A binder to the sulfurtransferase TusA family protein from Vibrio faces a site built mostly from β-strands, where aliphatic side chains lie among histidines, glutamines and carboxylates. The chemical problem is to cover the nonpolar patches without leaving the neighboring polar groups short of hydrogen-bond partners. The binder here was a nanobody (VHH), numbered sequentially along its chain rather than by an antibody scheme. All structures and binding outcomes came from a computational model, and none was measured in the laboratory.

Target sequence: MKLKQLDAKSVKCPDLTVVVRRFIFREIASDCVAHVITCEPLSTERISHMVHQLEWELLSQHVENGEYHFLIRKP

Starting nanobody: QVQLVESGGGLVQAGGSLRLSCAASGRTISTYTMGWFRQAPGKERDIVAAILGSTTIKYYADSVKGRFTISRDNAKNTVYLQMNSLKPEDTAVYYCNAQLPPTGYRPGYESWGQGTQVTVSS

Predicted starting complex, target first:
Amino acid sequence: MKLKQLDAKSVKCPDLTVVVRRFIFREIASDCVAHVITCEPLSTERISHMVHQLEWELLSQHVENGEYHFLIRKP
Amino acid sequence: QVQLVESGGGLVQAGGSLRLSCAASGRTISTYTMGWFRQAPGKERDIVAAILGSTTIKYYADSVKGRFTISRDNAKNTVYLQMNSLKPEDTAVYYCNAQLPPTGYRPGYESWGQGTQVTVSS
């Protein structure tokens, strides 16, 4: 199992879920964990809803130093 | 630009402990996502543990949770893997990994060490 990351700290709300969804669809195989980093204040709500809606697995979510960190896997 | 050298591997009996070290040079690793991966013969390289970016956030594979601890010493530019309650299935070559993630404007960066063998006998 691999770990691949996206630094989306510069991405704001109209584009945030589009950018994250595109990254995971394009770059994350089933044997890979996506690590996504955001700064947008609504990230927890928006990313977790997107992950649930797409039936992906949210392995963890954390906030530290104004950064939102998500670990996501495709089933 | 980041060179990684693992050390601390060896032969240990089941139930034993080992501490792996990954010394980094060329760049400071304080903002990198640092990880340990392992590869058993005939298997793919799998993530074991990671420290996410400049944060204290850590990830562990389910098979090692509660037994292994990853840590980072920024002053020594070194990452550690404390391995307790070792089992024969932990036998593998362990690799240190350093990553800077891609942004919307640049590709990411990744570097690997050459690995250190851990062998757990029953």
């Amino acid at each position: 199992m691999k770990l691949k990351q996206l630094d989306a700290k510069s991405v704001k709300c109209p584009d945030l879920t589009v950018v994250v969804r595109r990254f995971i669809f394009r770059e994350i195989a089933s044997d890979c964990v996506a690590h996504v980093i955001t700064c947008e204040p609504l990230s927890t709500e928006r990313i977790s809803h997107m992950v649930h809606q797409l039936e992906w697995e949210l392995l963890s979510q954390h906030v530290e130093n104004g950064e939102y960190h998500f670990l996501i896997r495709k089933p | 630009q980041v060179q990684l050298v693992e050390s601390g591997g060896g032969l240990v009996q089941a139930g034993g402990s080992l501490r792996l070290s990954c010394a980094a040079s060329g760049r400071t690793i304080s903002t990198y996502t640092m990880g340990w991966f392992r590869q058993a013969p005939g298997k793919e390289r799998d993530i074991v543990a990671a420290i996410l970016g400049s944060t204290t956030i850590k990830y562990y594979a389910d098979s090692v949770k509660g037994r292994f601890t990853i840590s980072r010493d920024n002053a020594k530019n070194t990452v550690y893997l404390q391995m307790n309650s070792l089992k024969p299935e932990d036998t593998a070559v362990y690799y240190c990994n350093a990553q800077l993630p891609p942004t919307g404007y640049r590709p990411g960066y990744e570097s690997w060490g050459q690995g250190t063998q851990v062998t757990v006998s029953s």

In the starting model, CDR2 lay against target residues His35, His62, Glu64, His69 and Leu71. CDR1 and CDR3 met the target's first strand, around Leu3, Gln5 and Asp7, while framework residues Arg45, Asp46 and Ile47 hydrogen-bonded to its Met1. Each mutant was made from the running best, initially this design, and compared with it.

Thr55Asn changed a CDR2 residue that rested against target Glu64. The mutant was disfavored by the calculation. It had no reliable pose, so the cause is uncertain, but asparagine lacks threonine's methyl group and β-branch and may have fitted less snugly.

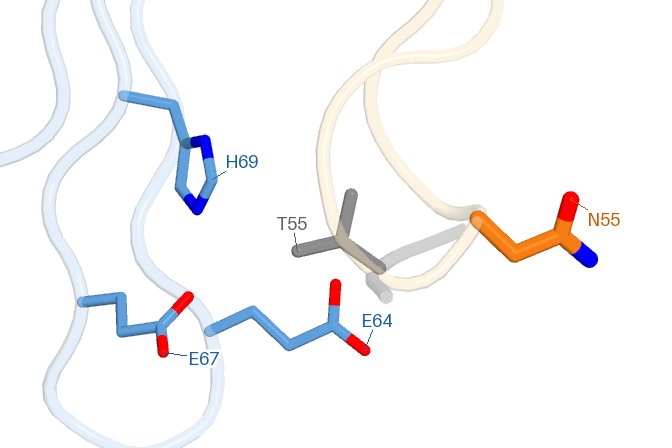
Thr55Asn near target Glu64, Glu67 and His69, with the old side chain in gray, the new one in orange and target residues in blue. The close-ups each come from a single predicted structure, whose polar contacts are dashed; some don't hold up in repeat predictions, and the text doesn't count them.

Leu52Ile rearranged the CDR2 side chain that contacted target His35 and Leu71. By the model, this mutant was less likely to bind, and it could not be placed with confidence. The isomers are similarly hydrophobic, which suggested that shape mattered: branching next to the backbone may have drawn bulk away from the target.

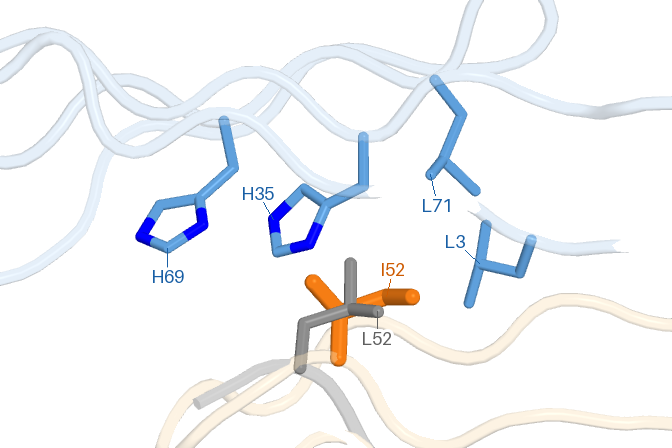
Leu52Ile with target Leu3, His35, His69 and Leu71.

Thr56Ile replaced a CDR2 residue that hydrogen-bonded to target Glu64 through both backbone and side chain. The calculation disfavored it. No dependable complex emerged, but isoleucine has no hydroxyl to offer the carboxylate, a plausible reason for the loss.

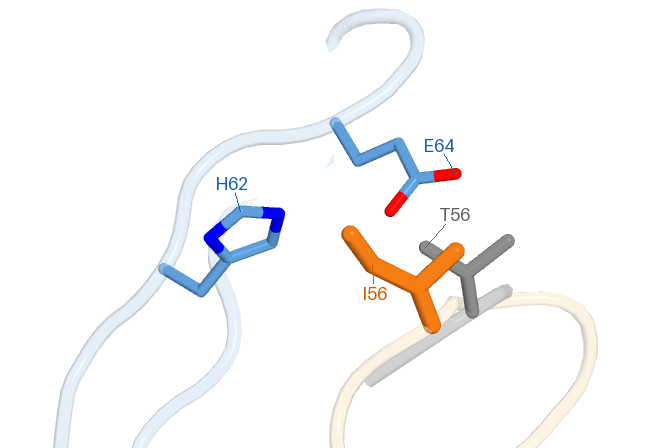
Thr56Ile beside target His62 and Glu64.

Leu52Thr put a small polar residue in place of the leucine touching target His35 and Leu71. Binding became less likely, by the model, and the pose was uncertain. Threonine was probably too short and too polar to cover this patch.

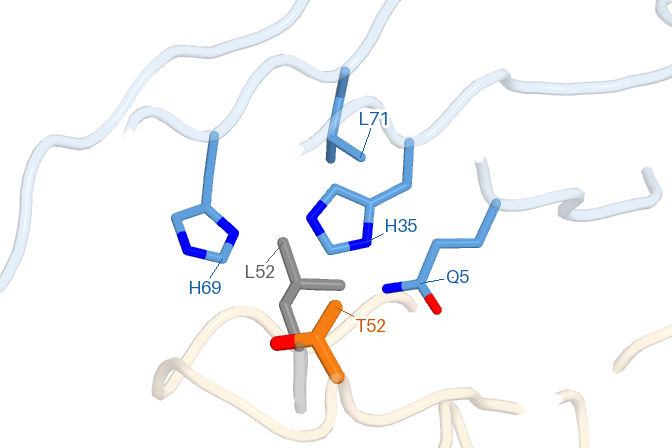
Leu52Thr with target Gln5, His35, His69 and Leu71.

Thr56Glu introduced a charge where threonine had hydrogen-bonded to target Glu64. This change was disfavored by the calculation and left the binding geometry unresolved. Like isoleucine, glutamate removed the hydroxyl donor, and it may also have been repelled by the target's carboxylate.

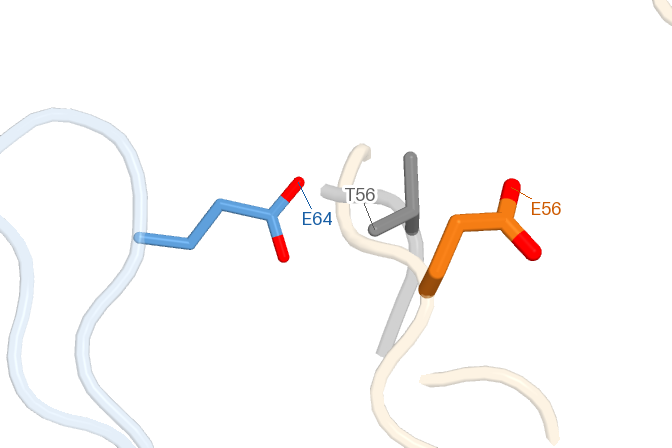
Thr56Glu next to target Glu64.

In CDR1, Thr33Val altered a residue that both hydrogen-bonded to target Gln5 and leaned on it. The model rated the mutant less likely to bind and found no convincing placement. Valine nearly reproduces threonine's shape with a methyl in place of the hydroxyl, so the missing hydrogen bond was the likeliest cause.

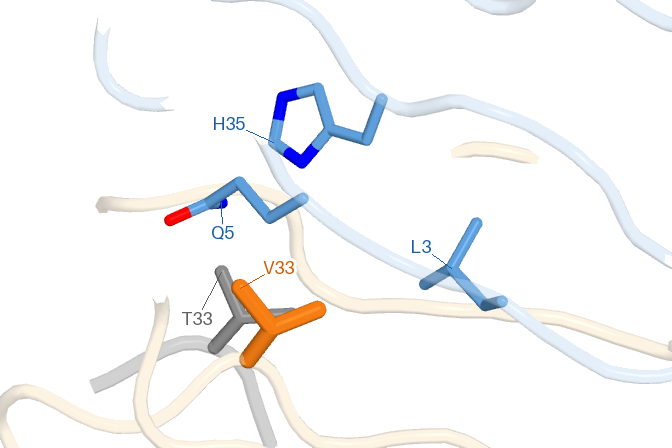
Thr33Val with target Leu3, Gln5 and His35.

Leu52Tyr brought a phenolic ring to the position contacting target His35 and Leu71. It was disfavored by the calculation. Without a trustworthy pose, no new contacts could be assigned, though the hydroxyl may have lacked room or a partner among these side chains.

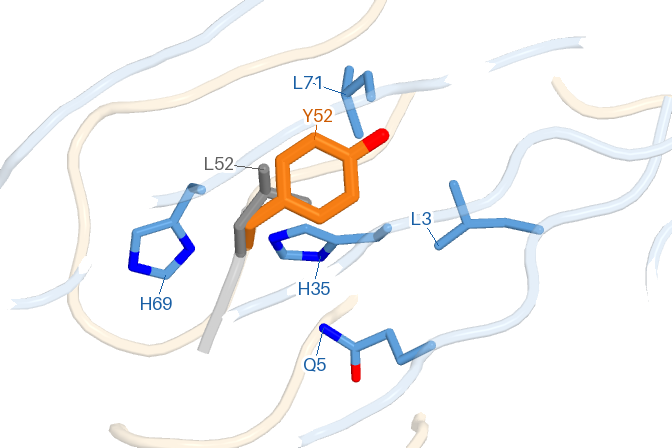
Leu52Tyr among target Leu3, Gln5, His35, His69 and Leu71.

Ile57Phe enlarged a CDR2 residue that sat on target His62 and His69. The calculation strongly favored this mutant, which became the running best. Phe57 kept both histidine contacts and also reached target Ser60, Gln61 and Leu71. A flat ring probably covered the face of the sheet better than a compact, branched side chain. The backbone hydrogen bond between binder Arg45 and target Met1 disappeared, evidently at a tolerable cost.

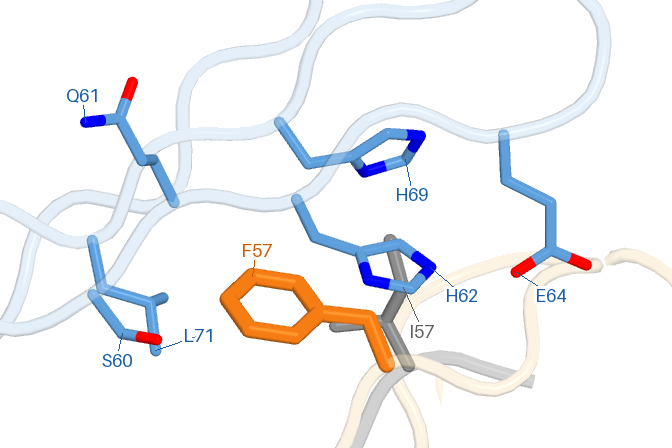
Ile57Phe with target Ser60, Gln61, His62, Glu64, His69 and Leu71.

On the Phe57 background, Pro102Asn changed a CDR3 proline that now only grazed target Asp7. The mutant was far less likely to bind, by the model, and its position on the target was poorly defined. So light a contact did not explain the loss. Proline restricts backbone rotation and may have been holding the loop in shape.

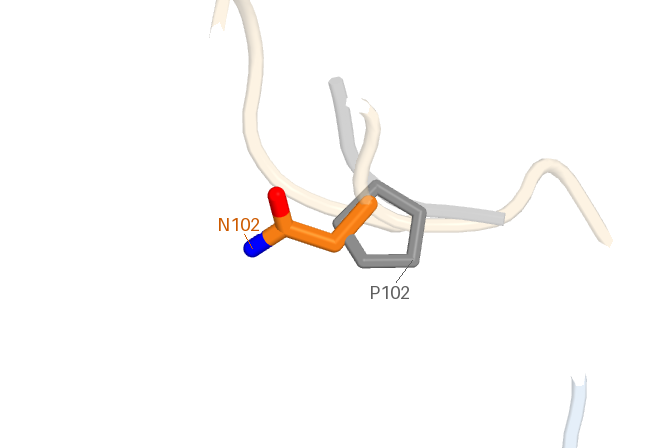
Pro102Asn, with no target residue close enough to be drawn.

Pro101Leu replaced the adjacent proline, which lay against target Gln5 and Asp7. The calculation strongly disfavored the change and gave no reliable complex. Leucine retained nonpolar character, so the proline's compact ring or its restraint on the backbone was probably what mattered.

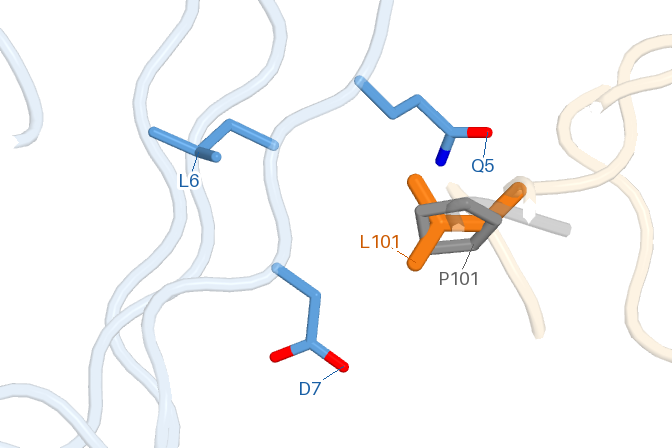
Pro101Leu near target Gln5, Leu6 and Asp7.

Leu100Ala shortened a CDR3 side chain that merely brushed target Gln5. By the model, binding was much less likely. Ala100 still brushed Gln5, but the nanobody shifted: its Asp46 and Ile47 lost their hold on target Met1, while Phe37 and Arg45 engaged target Lys2. Leu100 may therefore have supported the loop and the binding orientation despite contributing little direct contact.

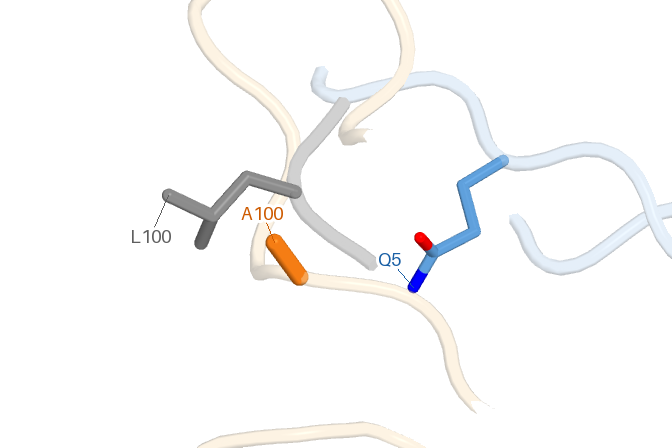
Leu100Ala beside target Gln5.

Leu52Phe placed a benzene ring where leucine had met target His35 and Leu71. It was favored by the calculation and joined Phe57 in the running best. Phe52 preserved those contacts and extended to target Leu3. Elsewhere, binder Thr33 gained packing against target Gln5, and binder Thr55 lost a contact with target His69. The ring appeared to bridge the target's leucines. The contrast with tyrosine pointed to the hydroxyl as a liability, although tyrosine had been tested before Phe57 was present.

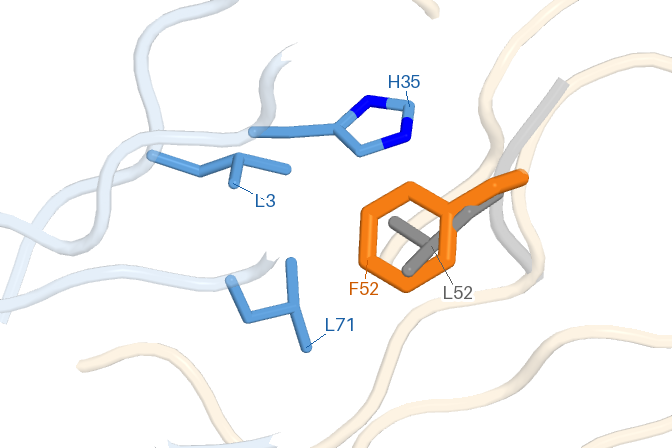
Leu52Phe with target Leu3, His35 and Leu71.

Pro101Asn, made with both phenylalanines in place, put an amide where proline contacted target Gln5 and Asp7. This mutant was strongly disfavored by the calculation. Asn101 touched Gln5 and hydrogen-bonded to it, but no longer lay against Asp7. Taken with the leucine result, this suggested that neither nonpolar bulk nor a new hydrogen bond could replace the shape and rigidity of proline.

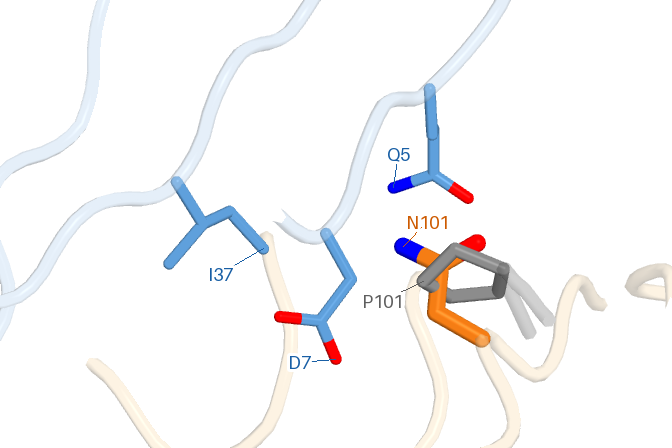
Pro101Asn with target Gln5, Asp7 and Ile37.

Phe57Ser removed the ring spanning target Ser60, Gln61, His62, His69 and Leu71. The model judged it far less likely to bind and settled on no credible pose. Across serine, isoleucine and phenylalanine, the results were consistent with a need for broad nonpolar coverage here.

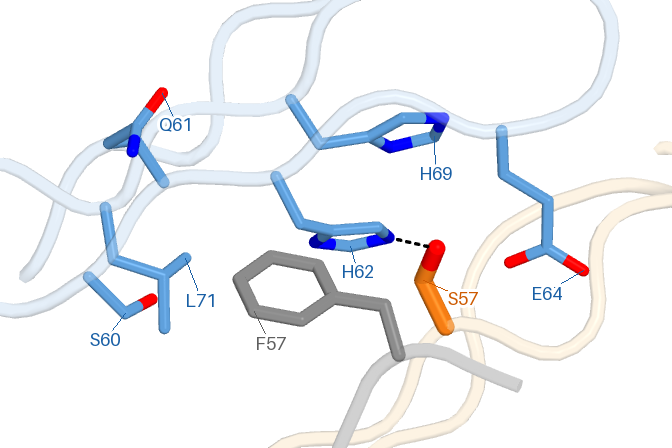
Phe57Ser with target Ser60, Gln61, His62, Glu64, His69 and Leu71.

Phe52His exchanged the ring touching target Leu3, His35 and Leu71 for an imidazole. The calculation strongly disfavored the mutant, whose docking was uncertain. Aromaticity alone seemed insufficient, since histidine is smaller and more polar, and shielding its nitrogens from water beside leucines would be costly.

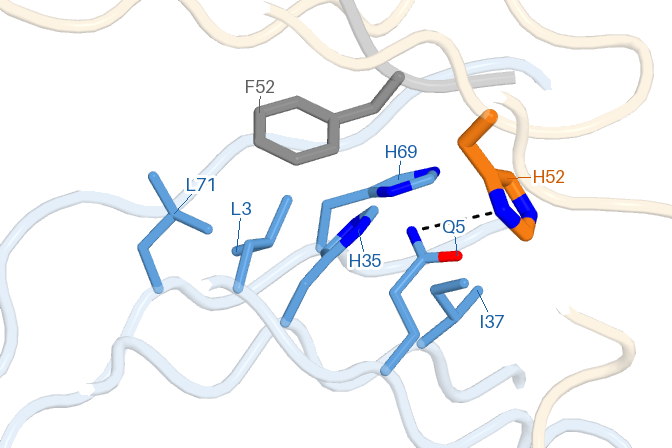
Phe52His among target Leu3, Gln5, His35, Ile37, His69 and Leu71.

Gly104Ile added a side chain at a CDR3 position with no persistent target contact. The mutant was more likely to bind, by the model, and became the running best. Ile104 reached Val11 in a target loop. Binder Gln99 gained a hydrogen bond to target Gln5, and Pro102 came to rest on Gln5 and formed a backbone hydrogen bond with Asp7, while Pro101 lost its contact with Asp7. The gain probably reflected both the new hydrophobic contact and a resettled, less flexible loop.

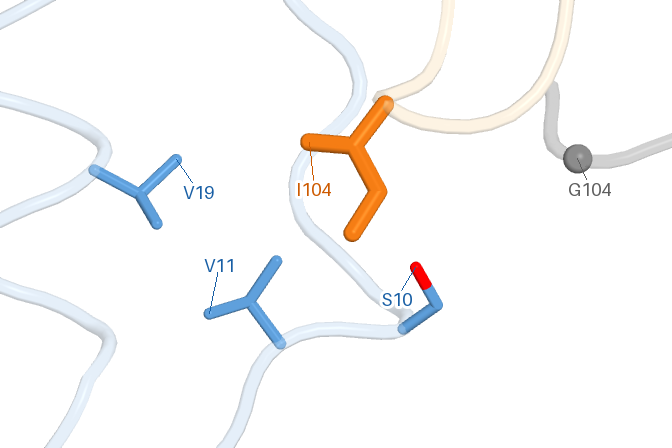
Gly104Ile with target Ser10, Val11 and Val19, the old binder being overlaid on the new pose.

The best design overall carried Leu52Phe/Ile57Phe/Gly104Ile. It was strongly favored over the starting nanobody by the calculation, and its interface was modelled with confidence.

Final nanobody: QVQLVESGGGLVQAGGSLRLSCAASGRTISTYTMGWFRQAPGKERDIVAAIFGSTTFKYYADSVKGRFTISRDNAKNTVYLQMNSLKPEDTAVYYCNAQLPPTIYRPGYESWGQGTQVTVSS

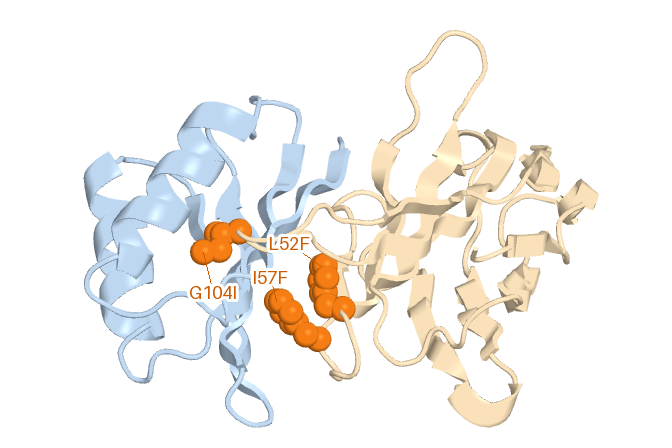
The final complex, with the target in pale blue, the binder in pale orange and the side chains that differ from the start as orange spheres.

Against this target, the predictions favored nonpolar rings on the face of the sheet: binder Phe52 over target Leu3, His35 and Leu71, and Phe57 across Ser60, Gln61, His62, His69 and Leu71. They favored small hydroxyl-bearing residues beside the polar groups, with Thr33 at target Gln5 and Thr55 and Thr56 at target Glu64. In CDR3 they favored keeping Leu100, Pro101 and Pro102, with a hydrophobic residue at 104 to meet target Val11. Binder Asp46 and Ile47 held the target's N-terminus, Tyr59 covered Val33 and Leu71, and Gln99 hydrogen-bonded to Gln5, but these positions were not varied. Nor was binder Glu44, which lay near the like-charged target Asp31. The predictions argued against β-branched residues or polar rings at 52, a small polar residue at 57, loss of the hydroxyl at 33 or 56, an acidic side chain facing Glu64, and treating CDR3 residues as dispensable because they hardly touched the target.